The target was a bacterial asparaginase, shown here as what may be a single domain of the enzyme.

Target sequence: MINASNKTKLVVCLSGGTIVKGSLNIRKYNRLSDYLNSQEADHFLTIYDAAMTGSKDKVVIINRNHIVWATPEK

Starting nanobody, numbered sequentially along the chain rather than by an antibody scheme: QVQLVESGGGLVQAGGSLRLSCAASGFTNEENYMWWYRQAPGKEREWVAAINNIGGNTWYADSVKGRFTISRDNAKNTVYLQMNSLKPEDTAVYYCNVQILRGSGIFERYWGQGTQVTVSA

The two are predicted to dock like this:
């Protein structure tokens, strides 16, 4: 079985001002906003190749409810 | 070294306007996000507005949306906050902040010293 998946680069700001920049799997959607507003969006988002305020990680898992804002990046 | 210097604060009557400036130095074309925060006496510091250096994107806290405008002059490496329709509850020390993406893959955060804004009834 083949999963359709699109990755998009994004920047998110979390509660408290932490910024995370990385890649997110937005499944079949073409736009970040469509994914985030869909019922398929995970409660915890996995951000790959993440740059963060004060650290970096290959993978960062964030609670979607703590996103203050998000913007897609190219 | 990174430095942020705020200016433009002062005393103003409710309904008035002020324009804050944040002159930044010590970084050049690195991807960065600049912010205005404020802290009222006895309260925690809260974000107010944000702007990036590459996309022209701006973001605002709900409490100031429609009244405050953040802008950026990349040639001067300066960020502005135009504050209109000021209310007594806008009284605070306003801080400039930058978060810079370094080659290490880490965002580094820097603060200015703040500028006082006082809005009288």
């Amino acid at each position: 079985m083949i999963n359709a998946s699109n990755k998009t680069k994004l920047v998110v700001c979390l509660s408290g001002g932490t910024i995370v920049k990385g890649s997110l799997n937005i499944r079949k959607y073409n736009r970040l906003s469509d994914y985030l507003n869909s019922q398929e969006a995970d409660h915890f988002l996995t951000i790959y190749d993440a740059a963060m305020t004060g650290s970096k990680d290959k993978v960062v898992i964030i609670n979607r409810n703590h996103i203050v804002w998000a913007t897609p990046e190219k | 070294q990174v430095q942020l210097v705020e200016s433009g604060g002062g005393l103003v009557q409710a309904g008035g306007s002020l324009r804050l400036s944040c002159a930044a130095s010590g970084f050049t074309n690195e991807e960065n996000y600049m912010w205005w925060y404020r802290q009222a006496p006895g309260k925690e510091r809260e974000w107010v507005a944000a702007i990036n250096n590459i996309g022209g994107n701006t973001w605002y806290a709900d409490s100031v949306k429609g009244r405050f405008t953040i802008s950026r002059d990349n040639a001067k490496n300066t960020v502005y906050l135009q504050m209109n329709s000021l209310k007594p509850e806008d009284t605070a020390v306003y801080y400039c902040n930058v978060q810079i993406l370094r080659g290490s893959g880490i965002f580094e955060r820097y603060w200015g010293q703040g500028t006082q804004v006082t809005v009288s009834a």

All structures and binding outcomes here were computational predictions, and none was measured.

The first mutant combined L101->T and F107->I in the binder's CDR3. The starting design had no reliable placement on the target, so neither old residue had known contacts. Together the edits weakened predicted affinity. The mutant could not be placed either, leaving no structural explanation, and the starting design remained the parent sequence.

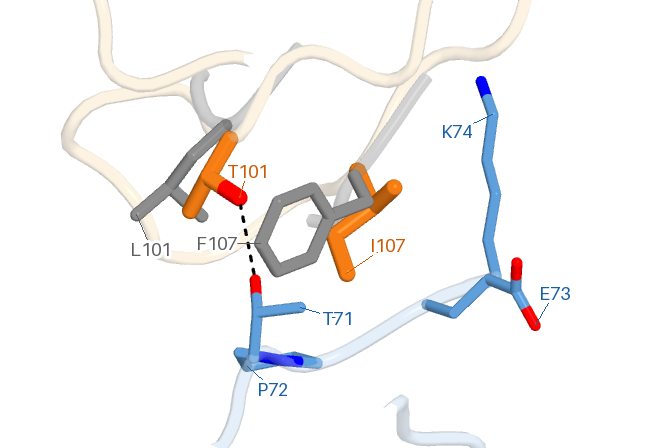
L101->T and F107->I near target T71, P72, E73 and K74, with the old binder overlaid on the new pose; close-ups show old side chains in gray, new ones in orange and target residues in blue. Throughout, dashed lines are the polar contacts of just the one model drawn; the text goes by what most predictions agree on, which may be fewer bonds.

I106->L and F107->I changed two neighbouring hydrophobic residues in CDR3, neither with an established partner on the target. This variant was a weaker predicted binder than the parent sequence. Both positions stayed hydrophobic, though one changed its branching and the other lost its ring. With the pose still uncertain, neither edit could be singled out.

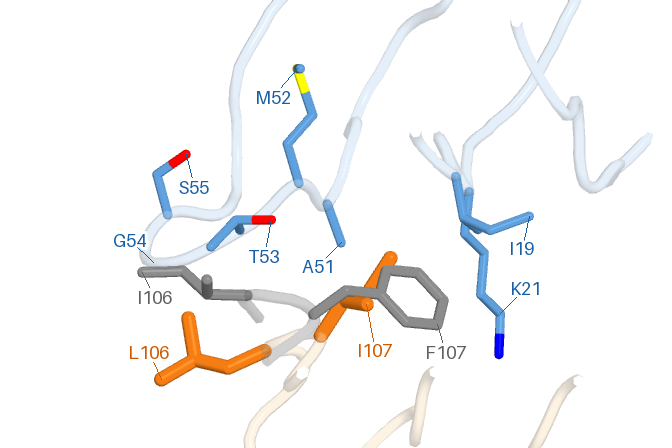
I106->L and F107->I with target I19, K21 and A51 to S55.

F107->W, made alone, enlarged the same CDR3 aromatic, whose contacts were unknown. The variant was expected to bind less strongly. No dependable pose emerged to show why, but aromatic character alone was apparently not enough at this position.

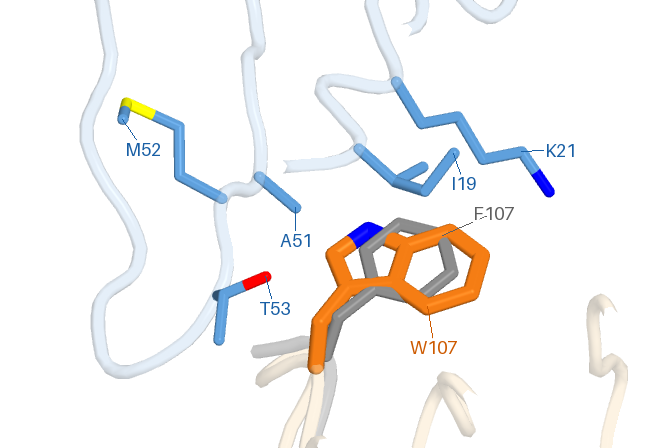
F107->W with target I19, K21, A51, M52 and T53.

S104->H and R109->N put an imidazole in place of a small hydroxyl side chain and removed a positive charge from CDR3. Neither old residue could be assigned a contact. Predicted binding with the pair worsened. The complex remained too uncertain to suggest a cause.

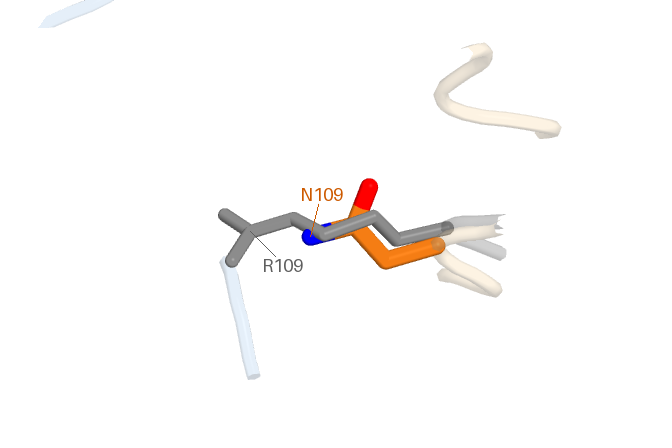
R109->N, with the old binder overlaid on the new pose and no target residue near enough to draw.

Y33->I replaced a CDR1 tyrosine, which had no defined contacts, with a branched aliphatic residue. The edit lowered predicted affinity. Isoleucine lacks both the ring and the hydroxyl, and without a trustworthy pose there was no telling which mattered.

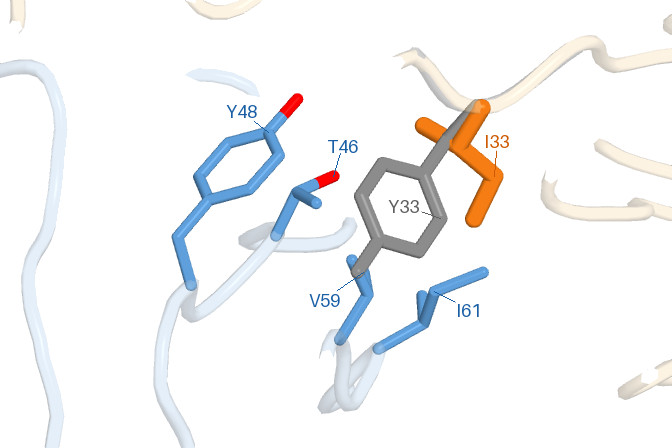
Y33->I near target T46, Y48, V59 and I61, with the old binder overlaid on the new pose.

Y33->D in CDR1 and F107->I in CDR3 removed two aromatic rings, both without known partners, and added a negative charge. The modelled variant was a weaker binder than the parent sequence. It did not settle on the target, so the loss could not be traced to either position.

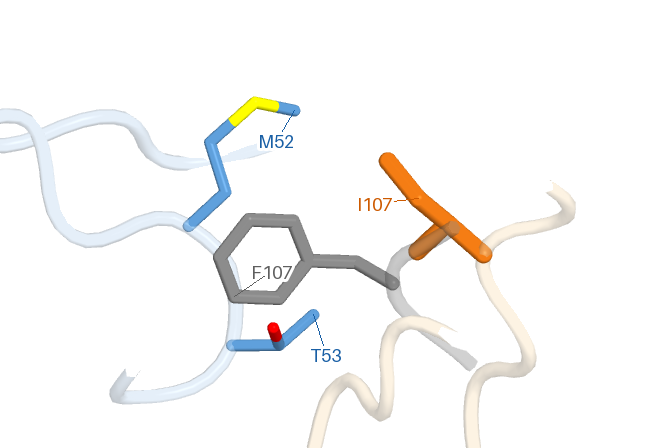
F107->I beside target M52 and T53, with the old binder overlaid on the new pose.

Q99->N shortened a CDR3 side chain by one methylene while keeping its amide. What the glutamine touched was unresolved. The variant was predicted to bind less strongly. Shorter reach was a possible reason, although the mutant gave no reliable structure to check this against.

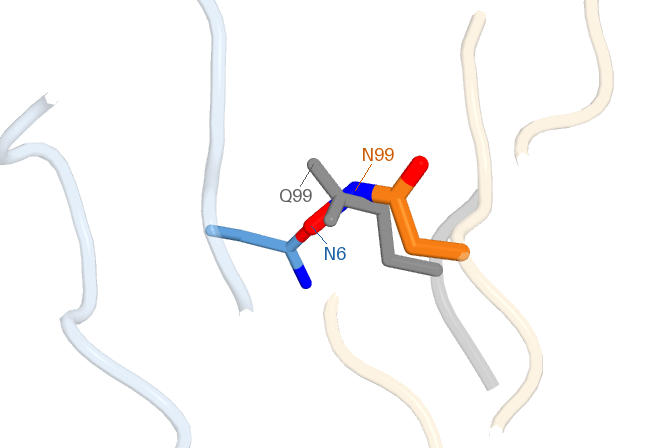
Q99->N near target N6, with the old binder overlaid on the new pose.

L101->A and G105->L trimmed one CDR3 side chain and added bulk at a flexible glycine, neither of which had identifiable contacts. Computed binding with these edits worsened. The binder's placement stayed in doubt, and the result went unexplained.

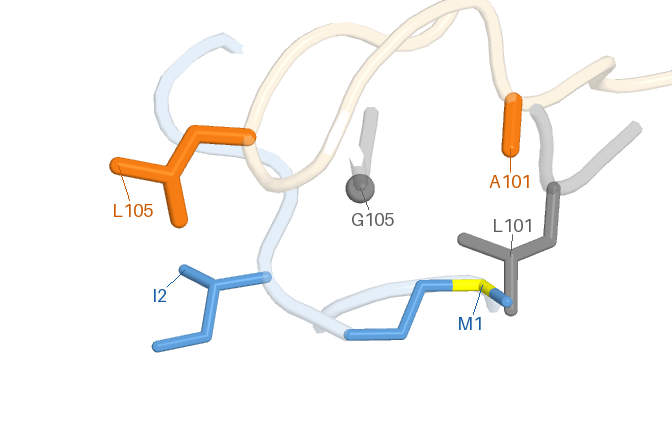
L101->A and G105->L near target M1 and I2, with the old binder overlaid on the new pose.

Y33->L and W35->M exchanged two CDR1 aromatics, whose partners were undetermined, for smaller hydrophobic residues. The pair reduced predicted affinity. No credible pose appeared, and the effects of the two edits could not be separated.

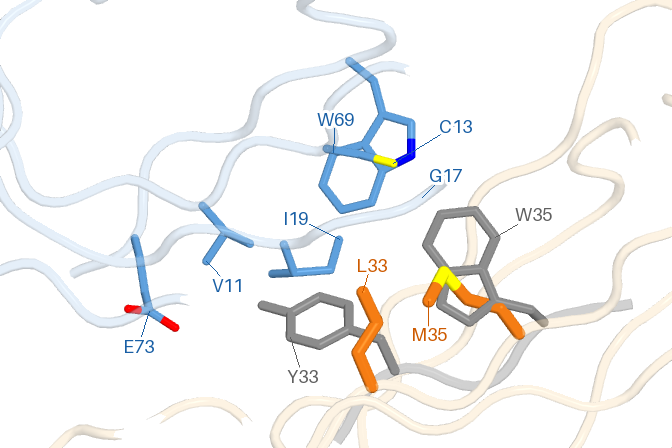
Y33->L and W35->M with target V11, C13, G17, I19, W69 and E73.

E31->A removed a negative charge from CDR1, and F107->Y added a hydroxyl to the CDR3 ring. Neither old residue had a known role at the interface. This variant was expected to be a weaker binder than the parent sequence, which was still the starting design. There were no dependable contacts to account for the drop.

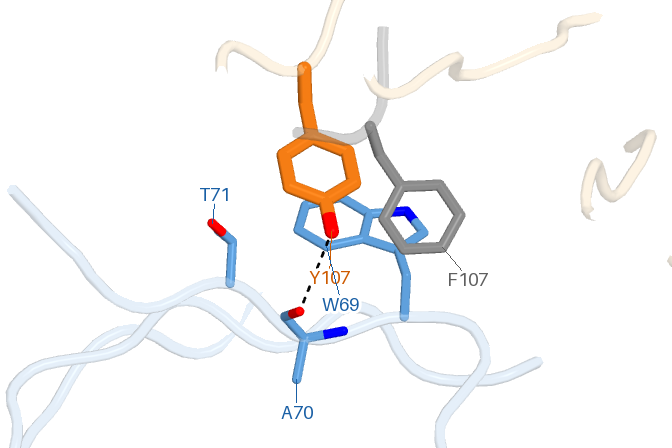
F107->Y near target W69, A70 and T71, with the old binder overlaid on the new pose.

M34->R and W35->M changed adjacent CDR1 residues, again with no established contacts. The variant was predicted to bind more strongly and became the parent sequence. It had a defined pose, in which binder M35 rested against I19 on a target strand, while binder R34 made no consistent contact with the target. A smaller side chain at 35 may have let the surfaces meet, or the arginine may have acted indirectly. W35->M had also been part of a weaker mutant, alongside Y33->L, so it could not be credited alone.

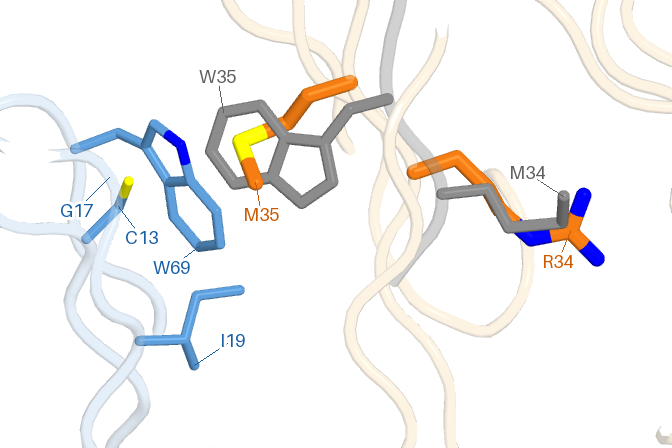
M34->R and W35->M with target C13, G17, I19 and W69.

Y33->E in CDR1 was paired with L101->F in CDR3. In the parent sequence, Y33 lay against target V11, I19 and W69 and hydrogen-bonded to target E73, while L101 leaned on target K21. Predicted binding with the pair worsened sharply, and the defined pose was lost. A glutamate at 33 would bring charge onto a hydrophobic patch and next to another acid, making it the likelier cause. The bulkier residue at 101 could also have contributed.

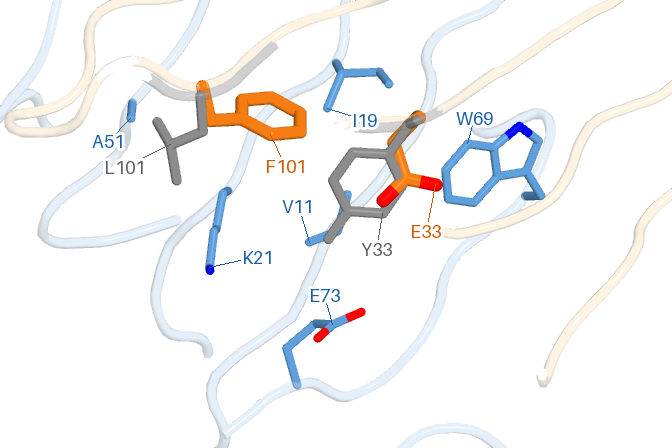
Y33->E and L101->F overlaid on the parent sequence's pose, with target V11, I19, K21, A51, W69 and E73.

N57->T altered a CDR2 residue that only grazed target T71. The edit left predicted affinity about as it was and was not carried forward. The threonine made no persistent contact, suggesting that this position at the rim contributed little with either side chain.

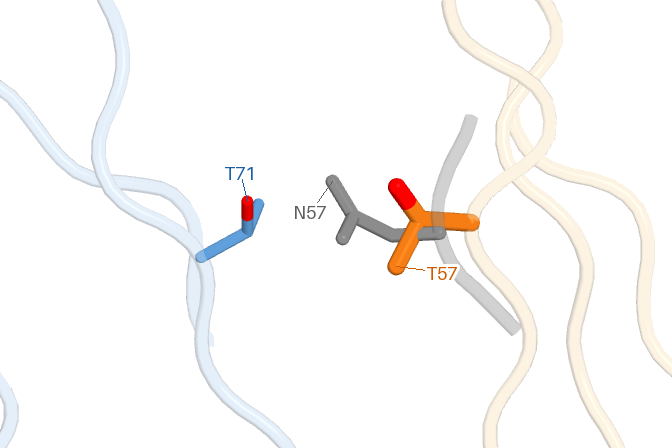
N57->T beside target T71.

A50->T in CDR2 came with I106->V in CDR3. Binder A50 had touched target W69, and binder I106 had lain along target G54, S55 and K56. The variant was a stronger predicted binder and replaced the parent sequence. Both new residues kept those partners. Elsewhere, binder Y37 gained a hydrogen bond to the backbone of target G17, and binder R109 gained one to the backbone of target G16. A little more bulk at 50 and a little less at 106 may have seated the binder better, but neither edit was tested alone.

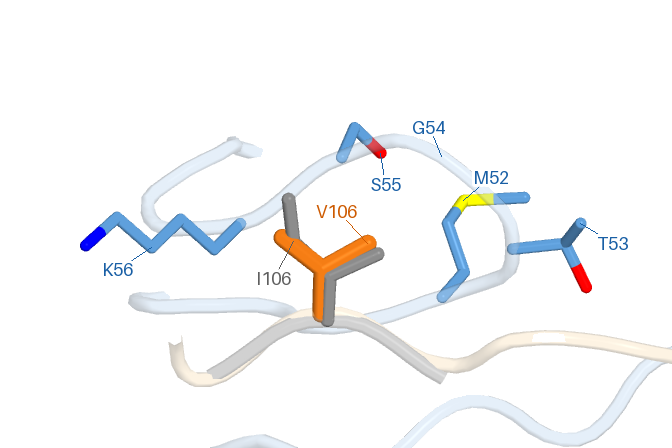
I106->V with target M52, T53, G54, S55 and K56.

L101->K put a positive charge on the CDR3 residue that had been in contact with target K21. The variant was expected to bind less strongly and was dropped. The new lysine sat close to the target's lysine, and the hydrogen bond from binder R109 to the target G16 backbone disappeared. Leucine can lie against the aliphatic stem of a lysine without a charge penalty, whereas a second lysine was probably repelled and may have shifted the loop.

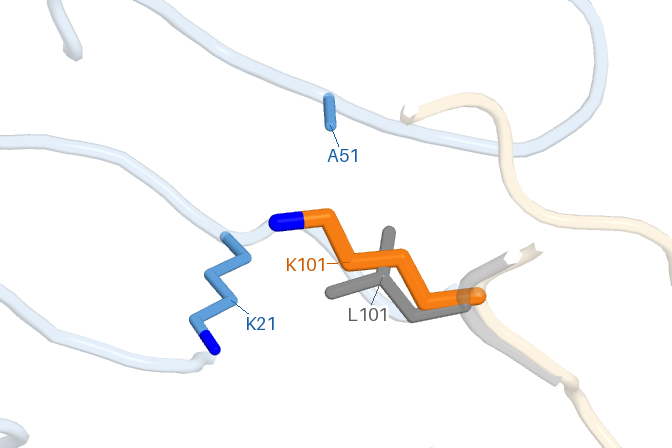
L101->K with target K21 and A51.

S104->T added a methyl group to a CDR3 residue whose backbone hydrogen-bonded to target K56. Modelled binding with the edit held roughly steady, and the serine was retained. Threonine made the same bond, as might be expected for a contact that used the main chain.

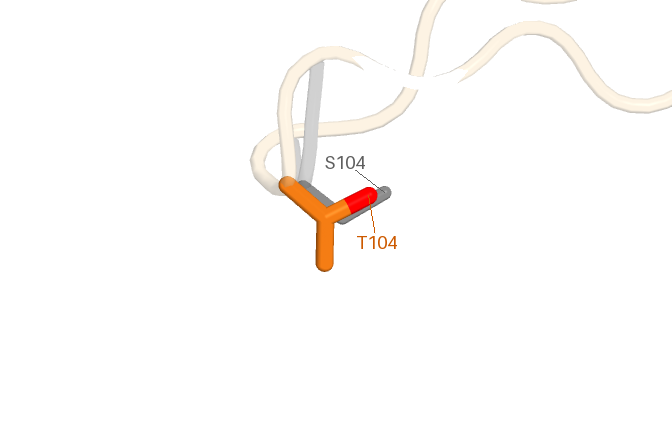
S104->T, with no target residue near enough to draw.

M35->F changed the CDR1 methionine that rested on target I19. The edit improved predicted affinity, and this mutant became the parent sequence. The phenylalanine reached target C13 and W69 as well as I19, so its flat, rigid ring probably filled this hydrophobic patch more completely.

The surrounding contacts also rearranged. The hydrogen bond from binder Y33 to target E73, which had lapsed, returned. Binder Q99 gave up a hydrogen bond to the target I19 backbone and instead packed against and hydrogen-bonded to target T53. Binder Y37 lost both its packing and its hydrogen bond at target G17. Because the edit was made alone, the net gain could be assigned to it.

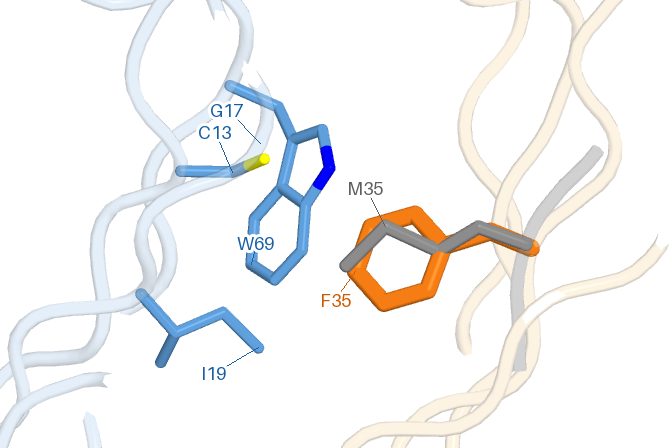
M35->F with target C13, G17, I19 and W69.

G55->E in the binder's CDR2 and G105->E in its CDR3 replaced two glycines with acids. The first glycine had no regular contact, and the second only brushed target A51, M52, S55 and K56. The variant was about level with the parent sequence in predicted binding and was not adopted. Binder E55 remained without a steady partner, while binder E105 formed a salt bridge with target K56. However, binder S104 lost its backbone hydrogen bond to that lysine, binder F35 lost its packing on target W69, and binder T50 lost a hydrogen bond it had been making to W69. These losses plausibly cancelled the benefit of the new charge pair.

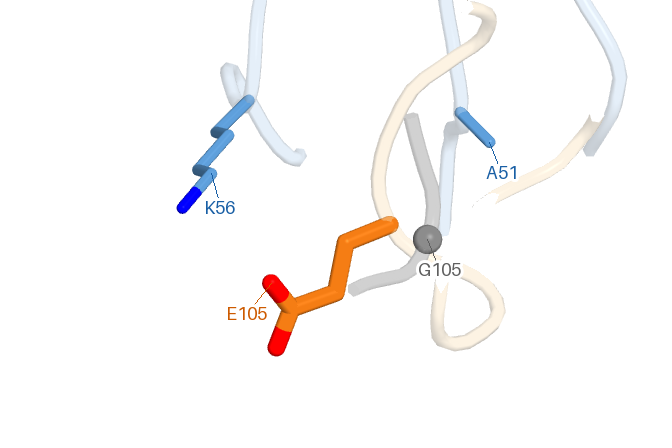
G105->E with target A51 and K56.

F35->W and V106->I restored the starting residues at one CDR1 and one CDR3 position. Binder F35 had been touching target C13, I19 and W69, and binder V106 had been touching target G54, S55 and K56. The variant was predicted to bind less strongly and was set aside. Isoleucine kept the same partners as valine, but tryptophan contacted only C13 and I19. The larger ring may have fitted too poorly to engage W69, although a cost from the isoleucine could not be excluded.

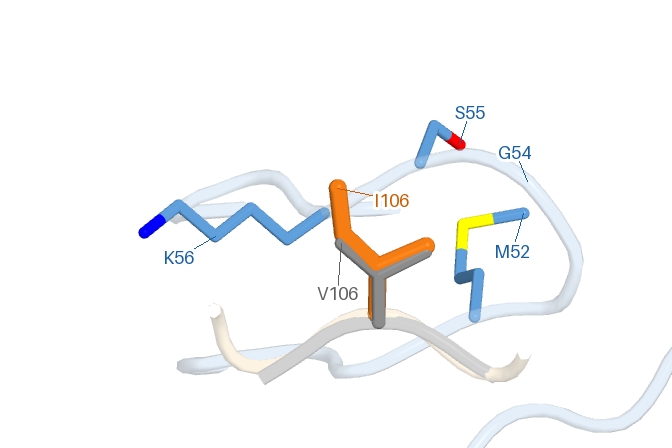
V106->I with target M52, G54, S55 and K56.

The best design overall was the M35->F mutant, which differed from the start by M34->R, W35->F, A50->T and I106->V. Its predicted binding was far better than that of the starting design, though its modelled interface was only moderately confident.

Final sequence: QVQLVESGGGLVQAGGSLRLSCAASGFTNEENYRFWYRQAPGKEREWVATINNIGGNTWYADSVKGRFTISRDNAKNTVYLQMNSLKPEDTAVYYCNVQILRGSGVFERYWGQGTQVTVSA

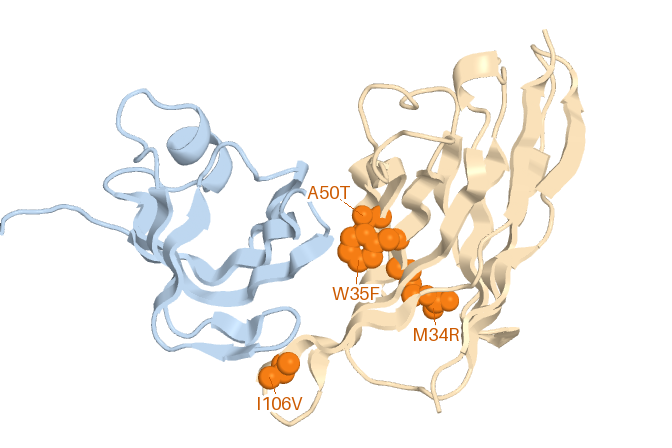
The final complex, with the target in pale blue, the binder in pale orange and the side chains that differ from the start as orange spheres.

For this target, the predictions favored covering the hydrophobic strand surface formed by V11, C13, I19 and W69 with aromatics of the right size. Binder Y33 covered V11, I19 and W69 and offered a hydrogen bond to E73. At binder position 35, phenylalanine did better than methionine and touched more of the patch than tryptophan. Binder W47 in the framework and W59 in CDR2 also packed on target W69, reaching target V68 and T71 respectively. The small, polar binder T50 both packed against and hydrogen-bonded to W69. Binder R34 was carried along without a demonstrated role.

In CDR3, the models favored close packing combined with backbone hydrogen bonds. Binder F107 lay on target I19, K21, A51, M52 and T53 and paired its main chain with those of target M52 and G54. Every mutant that replaced it had weaker predicted binding, though all came before a pose was defined and only F107->W was tested alone. A compact valine at binder position 106 suited target G54 to K56, and either serine or threonine at 104 kept the backbone bond to target K56. The long polar side chains of binder Q99 and R109 each contacted target T53 and hydrogen-bonded to the target G17 backbone.

The predictions argued against a positive charge at binder position 101, next to target K21, and less directly against an acid or the loss of the ring at 33. Binder E31 formed a salt bridge with K21 but also sat near target E73, so its net value was unclear. Edits at the rim, such as N57->T, made little difference, and a new salt bridge brought no predicted gain when it came with the loss of contacts on target W69.